# Substitutions in a nanobody against a nuclear transport factor 2 family protein

The starting design was a 117-residue nanobody, seated against helices and an adjoining loop of a nuclear transport factor 2 family protein from Tsuneonella. All structures and binding effects described here were computed, not measured.

Target sequence: MRRLRLLPFFERKPSKVALTRAFVDALNARDFAAVERMLTPTMTYRDTANYPIGPRDRYLEALRRIFEIVPDMKIVFDSVTPKGSDVLCRGRIVSDDPAECVEGLWKVTFHGDQLCEIHSYREGNARPLRRVLEH

Starting design: QVQLVESGGGLVQAGDSLRLSCAASGRTNTVYRMGWFRQAPGKERERVASIYVYDGSTDYADSVKGRFTISRDNAKRTLYLQMNTLKPEDTAVYYCAARDVFGNTYWGQGTQVTVSS

Numbering runs sequentially along each chain and follows no antibody scheme.

All three binding loops, or CDRs, met the target. In CDR1, Arg27 and Asn29 engaged target Asp31. In CDR2, Tyr54 lay along the helix bearing target Asp25, while in CDR3, Phe102 rested near target Met38. Framework residues Phe37 and Trp107 helped enclose target Phe9 and Phe10.

Each step applied its substitutions to the best design so far and was judged against it.

## Step 1: Leucine in place of Tyr32

In CDR1, Tyr32 hydrogen-bonded to the backbone of target Arg12 and leaned on target Pro14. Here is what leucine did to this binder: it lowered predicted affinity.

Leu32 touched target Pro14 and Ala18 without the hydrogen bond, and binder Val101 lost its contact with that proline. A poorer fit around the proline may have been responsible. The starting design stayed.

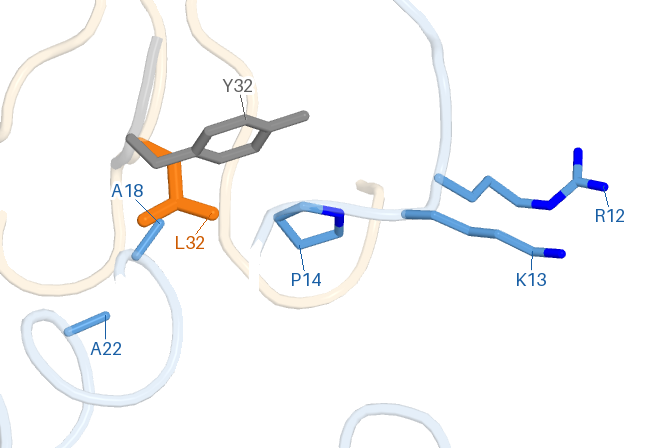
Leucine (orange) in place of Tyr32 (gray), with target residues including Arg12, Pro14 and Ala18 in blue. Only one of the repeated predictions is pictured each time, with dashes for its possible hydrogen bonds; the text counts only contacts that most of the models share.

## Step 2: Threonine in place of Phe102

Phe102 in CDR3 covered target Ala34, Arg37 and Met38. With threonine installed, the nanobody was predicted to be a far inferior binder.

No reliable binding position emerged. Small, polar threonine probably could not cover the helix as the ring had, and Phe102 was kept.

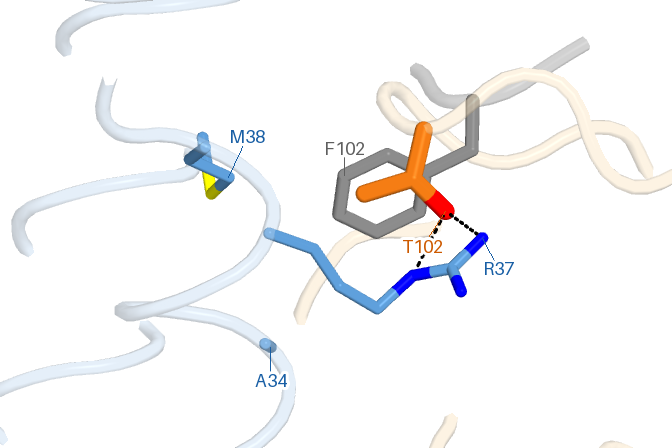
Threonine in place of Phe102, beside target Ala34, Arg37 and Met38.

## Step 3: Phenylalanine in place of Tyr32, leucine in place of Gly103

Tyr32 touched target Arg12 and Pro14, while Gly103 in CDR3 had no consistent partner. Relative to the best design so far, the pair made the modelled interaction stronger.

Phe32 met target Lys13 and Pro14, and Leu103 also reached that lysine, whose long side chain offers nonpolar surface. Added packing may have outweighed the lost hydrogen bond, though neither substitution was tested alone. Both were carried forward.

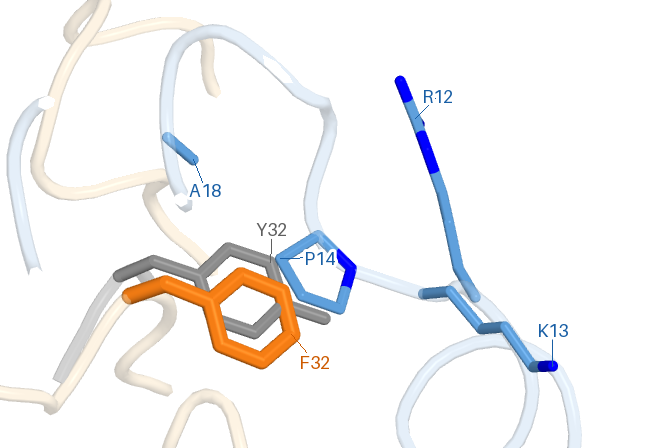
Phenylalanine in place of Tyr32, beside target Arg12, Lys13 and Pro14.

## Step 4: Phenylalanine in place of Tyr54, tryptophan in place of Arg99

Tyr54 lay across target Ala18, Arg21, Ala22 and Asp25, hydrogen-bonding to the last. Arg99 in CDR3 touched target Phe9 and Phe10 and bonded to the latter's backbone. Against the target, these substitutions made for a much worse predicted binder.

The complex could not be modelled confidently. Losing the hydroxyl, inserting a bulky indole, or both could have been responsible. Neither was kept.

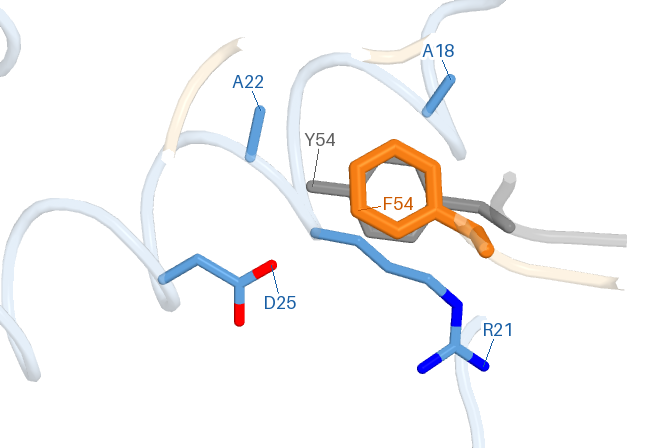
Phenylalanine in place of Tyr54, beside target Ala18, Arg21, Ala22 and Asp25.

## Step 5: Leucine in place of Phe32 and Arg99, tyrosine in place of Arg33, glutamate in place of Tyr54

Phe32 touched target Lys13 and Pro14, the two arginines bonded to the target backbone from Pro8 to Phe10, and Tyr54 bonded to target Asp25. With all four substitutions in place, computed binding fell sharply.

The binder's placement became uncertain. Glutamate near target Asp25 may have been repelled, but its effect could not be separated from the others. The set was dropped.

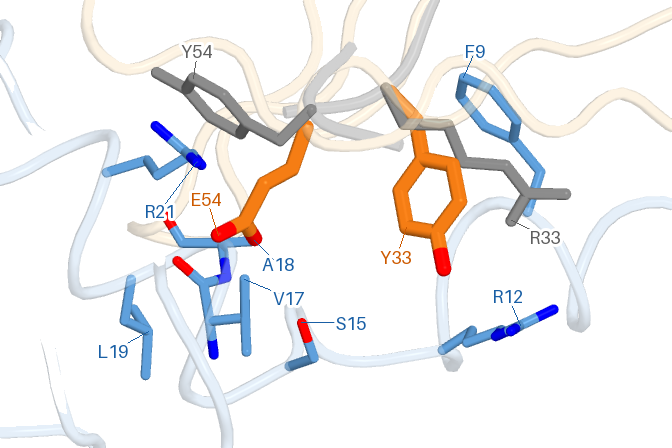
Glutamate in place of Tyr54 and tyrosine in place of Arg33, overlaid on the earlier pose near target Phe9, Arg12 and Arg21.

## Step 6: Histidine in place of Arg27, leucine in place of Phe32, glycine in place of Arg99, threonine in place of Leu103

Arg27 formed a salt bridge with target Asp31, Phe32 and Leu103 shared target Lys13, and Arg99 lay against target Phe9 and Phe10. What this set did to the binder was to lower its predicted affinity greatly.

The nanobody shifted. Leu32 touched target Pro14 and Ala18, but His27 and Gly99 only grazed their old partners, and Thr103 had no lasting contact. Several losses probably added up, and the set was discarded.

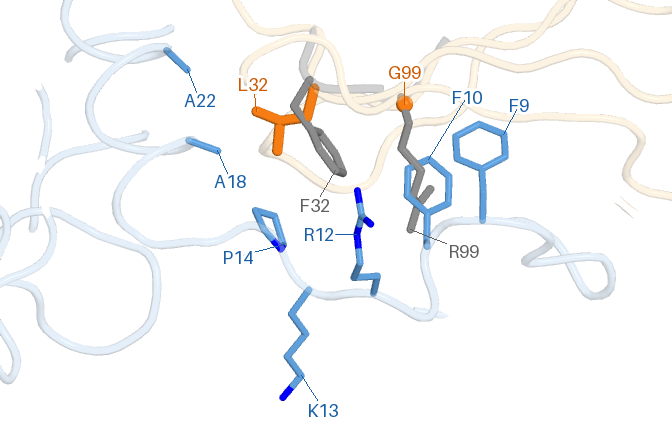
Leucine in place of Phe32 and glycine in place of Arg99, near target Phe9, Phe10 and Pro14.

## Step 7: Phenylalanine in place of Tyr52, histidine in place of Tyr54

In CDR2, Tyr52 rested on target Arg12, and Tyr54 spanned the target helix from Ala18 to Asp25. With both substitutions installed, the binder proved about equivalent in the prediction.

Phe52 still met target Arg12. His54 kept the hydrogen bond to target Asp25 while covering less helix, and binder Leu103 left target Lys13. A ring able to hydrogen-bond apparently sufficed at position 54. The best design so far was unchanged.

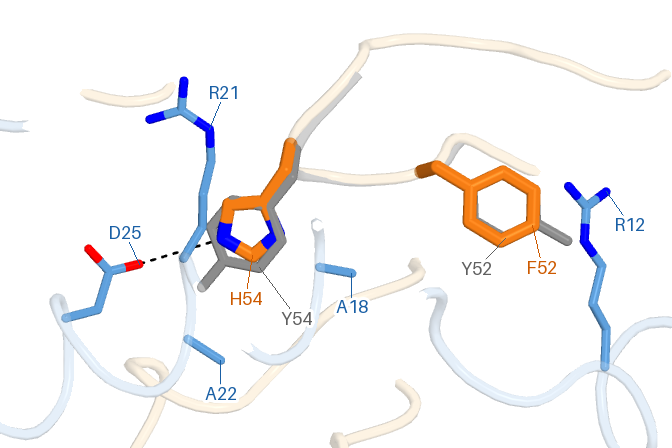
Histidine in place of Tyr54 and phenylalanine in place of Tyr52, near target Arg12, Arg21 and Asp25.

## Step 8: Aspartate in place of Phe32

Phe32 sat against target Lys13 and Pro14. Relative to the best design so far, aspartate made the predicted interaction stronger.

Asp32 touched only target Pro14, and Leu103 lost target Lys13. Elsewhere, binder Arg33 gained a hydrogen bond to the backbone of target Arg12, and framework Phe37 and Arg45 reached target Leu4. The benefit therefore seemed indirect, perhaps helped by negative charge near a basic target loop. Asp32 was carried forward.

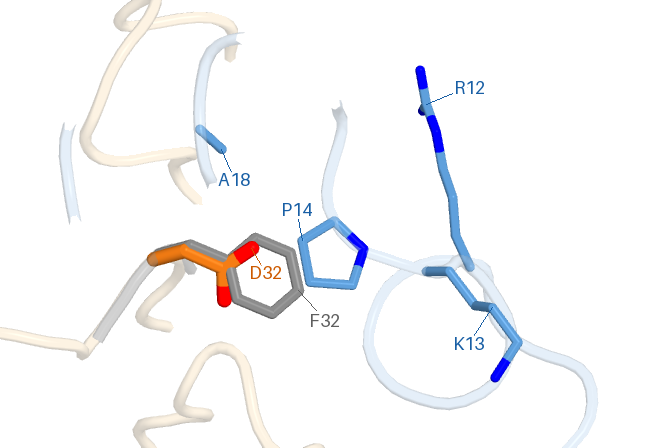
Aspartate in place of Phe32, beside target Arg12, Lys13 and Pro14.

## Step 9: Methionine in place of Arg27, serine in place of Gly35, asparagine in place of Phe102, tyrosine in place of Asn104

Arg27 paired with target Asp31, and Phe102 covered target Ala34, Arg37 and Met38. Gly35 in CDR1 and Asn104 in CDR3 just brushed target Phe9 and Arg37, respectively. The substitutions made for a far worse binder in the model.

No dependable arrangement was found. Removing both a salt bridge and an aromatic contact plausibly contributed. Nothing was retained.

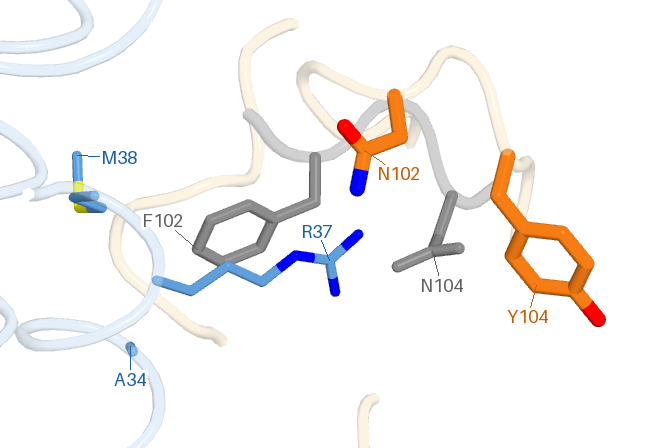
Asparagine in place of Phe102 and tyrosine in place of Asn104, overlaid on the earlier pose near target Ala34, Arg37 and Met38.

## Step 10: Tryptophan in place of Ala97, isoleucine in place of Val101

In CDR3, Ala97 touched target Phe9, and Val101 nestled among target Pro14, Leu19 and Ala22. With the pair in place, expected binding fell steeply.

The new contacts could not be established. Both substitutions added bulk at existing contacts, so crowding was a reasonable guess. Neither was adopted.

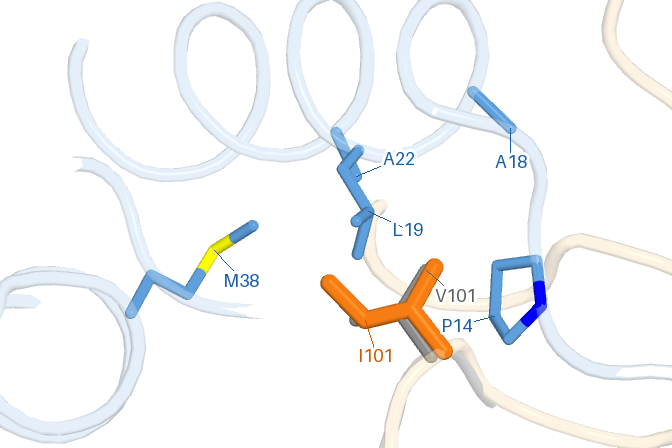
Isoleucine in place of Val101, overlaid on the earlier pose near target Pro14, Leu19 and Ala22.

## Step 11: Glutamine in place of Arg27, lysine in place of Arg33, serine in place of Ala97, leucine in place of Phe102

Arg27 paired with target Asp31, and Arg33 bonded to the target backbone at Pro8, Phe9 and Arg12. Ala97 touched target Phe9, and Phe102 the helix around target Arg37. Here is what the set did: it lowered computed affinity severely.

The model settled on no trustworthy complex. Modest chemical changes may have loosened several contacts at once, and all were rejected.

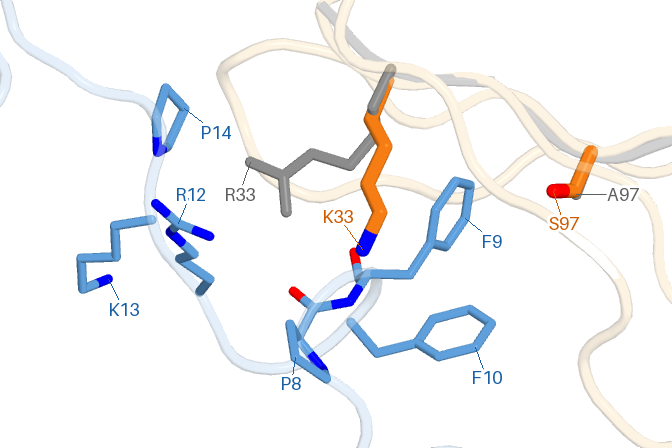
Lysine in place of Arg33 and serine in place of Ala97, overlaid on the earlier pose near target Pro8, Phe9 and Arg12.

## Step 12: Lysine in place of Gly35, arginine in place of Tyr52

Gly35 skimmed target Phe9, and Tyr52 now only grazed target Pro8, Phe9 and Arg12. With these substitutions installed, the binder was predicted to be far inferior.

Its position was unresolved. Lysine may have lacked room, or the added positive charges may have repelled target Arg12. Both were dropped.

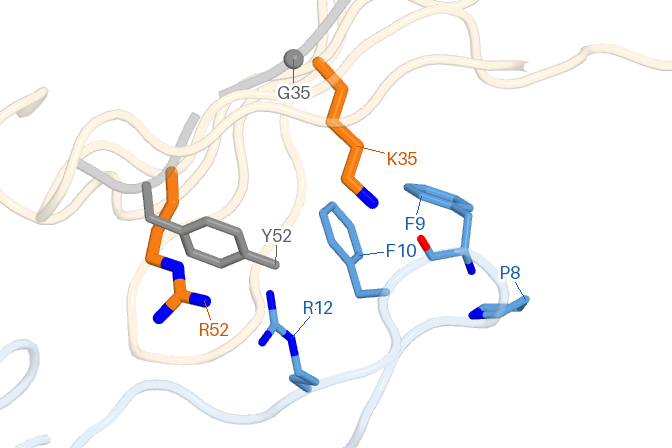
Arginine in place of Tyr52 and lysine in place of Gly35, near target Phe9 and Arg12.

## Step 13: Tyrosine in place of Asp32, lysine in place of Tyr52

Asp32 touched target Pro14, and Tyr52 lay loosely beside target Pro8, Phe9 and Arg12. Relative to the best design so far, the pair made the modelled interaction much weaker.

Again the geometry was uncertain. Because the starting design had accommodated Tyr32, repulsion between Lys52 and target Arg12 was a plausible but unproven cause. Neither substitution stayed.

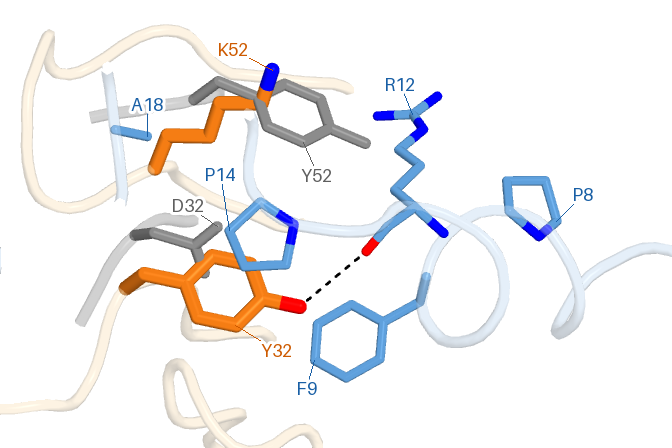
Tyrosine in place of Asp32 and lysine in place of Tyr52, near target Arg12 and Pro14.

## Step 14: Asparagine in place of Thr105

Thr105 in CDR3 rested on target Phe10. Against the target, asparagine made for a much worse predicted binder.

Asn105 kept that contact, but framework Phe37 lost target Leu4 and Phe10, and the hydrogen bond to the backbone of target Arg12 passed from binder Arg33 to Arg99. Threonine's branched shape may have supported the surrounding packing, although the contacts hardly explained so large a loss. Thr105 remained.

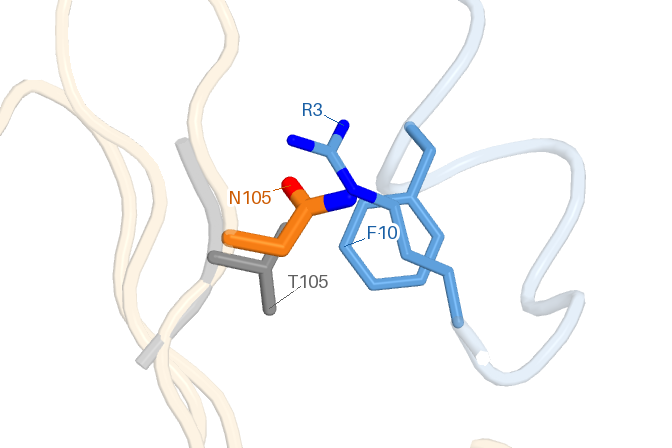
Asparagine in place of Thr105, beside target Arg3 and Phe10.

## Step 15: Valine in place of Gly35, phenylalanine in place of Leu103

Gly35 lightly brushed target Phe9, and Leu103 now lay on target Pro14. With both substitutions in place, predicted binding fell a long way.

Phe103 reached target Lys13 and Pro14, while Val35 found no stable partner. Binder Arg33 lost its bond to target Pro8 and its packing against target Phe9, and binder Phe37 lost target Leu4, though Arg99 gained a backbone bond to target Arg12. Extra bulk may have displaced neighbouring side chains. The pair was discarded.

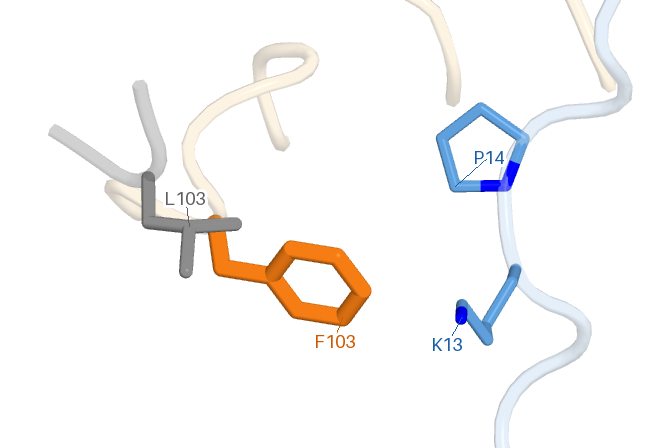
Phenylalanine in place of Leu103, beside target Lys13 and Pro14.

## Step 16: Tyrosine in place of Arg27, asparagine in place of Arg33 and Arg99, glutamate in place of Tyr54

Arg27 paired with target Asp31, Tyr54 bonded to target Asp25, and Arg33 and Arg99 held the backbone around target Phe9. The effect on this binder was far lower predicted affinity.

No convincing complex resulted. Shorter asparagines may have missed the target backbone, and glutamate again risked repulsion from target Asp25. None was carried forward.

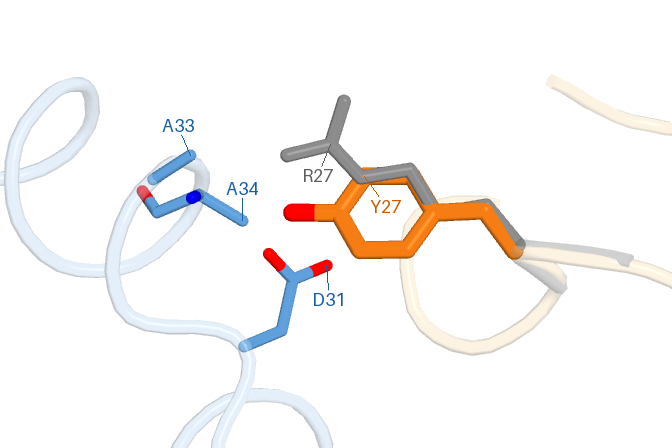
Tyrosine in place of Arg27, overlaid on the earlier pose near target Asp31, Ala33 and Ala34.

## Step 17: Phenylalanine in place of Asp32, leucine in place of Arg33, glutamate in place of Tyr52, asparagine in place of Ser57

Asp32 touched target Pro14. Arg33 bonded to the backbone of target Pro8, Phe9 and Arg12, residues that Tyr52 merely grazed. Ser57 in CDR2 had no regular partner. With the four substitutions installed, the binder proved superior in the prediction.

Phe32 spanned target Arg12, Lys13 and Pro14, and Leu33 met target Phe9 and Arg12. Binder Glu52 and Asp59 both formed salt bridges with target Arg12, to which binder Ser50 added a hydrogen bond. Binder Asp55 bonded to target Ser15, Asn57 remained unengaged, and framework contacts with target Leu4 and Leu7 disappeared. Surrounding the target arginine with packing and opposite charge probably helped, but no single substitution could be credited. All four were kept.

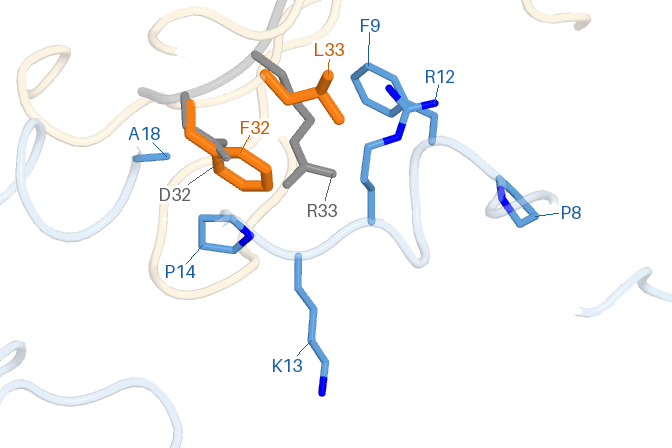
Leucine in place of Arg33 and phenylalanine in place of Asp32, near target Phe9, Arg12 and Pro14.

## The resulting design

Step 17 gave the best design overall: QVQLVESGGGLVQAGDSLRLSCAASGRTNTVFLMGWFRQAPGKERERVASIEVYDGNTDYADSVKGRFTISRDNAKRTLYLQMNTLKPEDTAVYYCAARDVFLNTYWGQGTQVTVSS

It differed from the start by Phe32, Leu33, Glu52, Asn57 and Leu103. It was predicted to bind far better than the starting nanobody, through a confidently modelled interface.

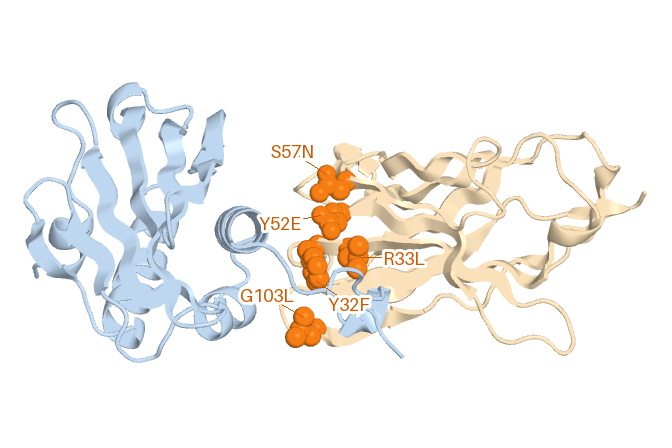
The final complex, with the target pale blue, the binder pale orange and side chains differing from the start as orange spheres.

## What the predictions favored

The predictions favored a close, largely nonpolar enclosure of target Phe9 and Phe10, built from binder Leu33, Phe37, Ala97, Arg99, Thr105 and Trp107, with Arg99 also bonding to the target backbone. On the helices, they favored aromatic Phe102, compact Val101 and a hydrogen-bonding ring at position 54. Binder Arg27 supplied the charge opposite target Asp31, though it was never varied alone.

Near target Arg12, the favored design offered acidic Glu52 and Asp59, whereas both variants with a basic residue at position 52 fared badly. Position 32 followed no simple rule: aspartate and phenylalanine each appeared in improvements, depending on their neighbours, while leucine never did. Leu103 added packing against target Lys13.

The clearest substitutions to avoid were threonine at 102, asparagine at 105 and leucine at 32, each predicted to weaken binding by itself. Enlarging Gly35 or Ala97, replacing Arg99 and putting glutamate at 54 also looked unfavorable, although that evidence came only from combinations.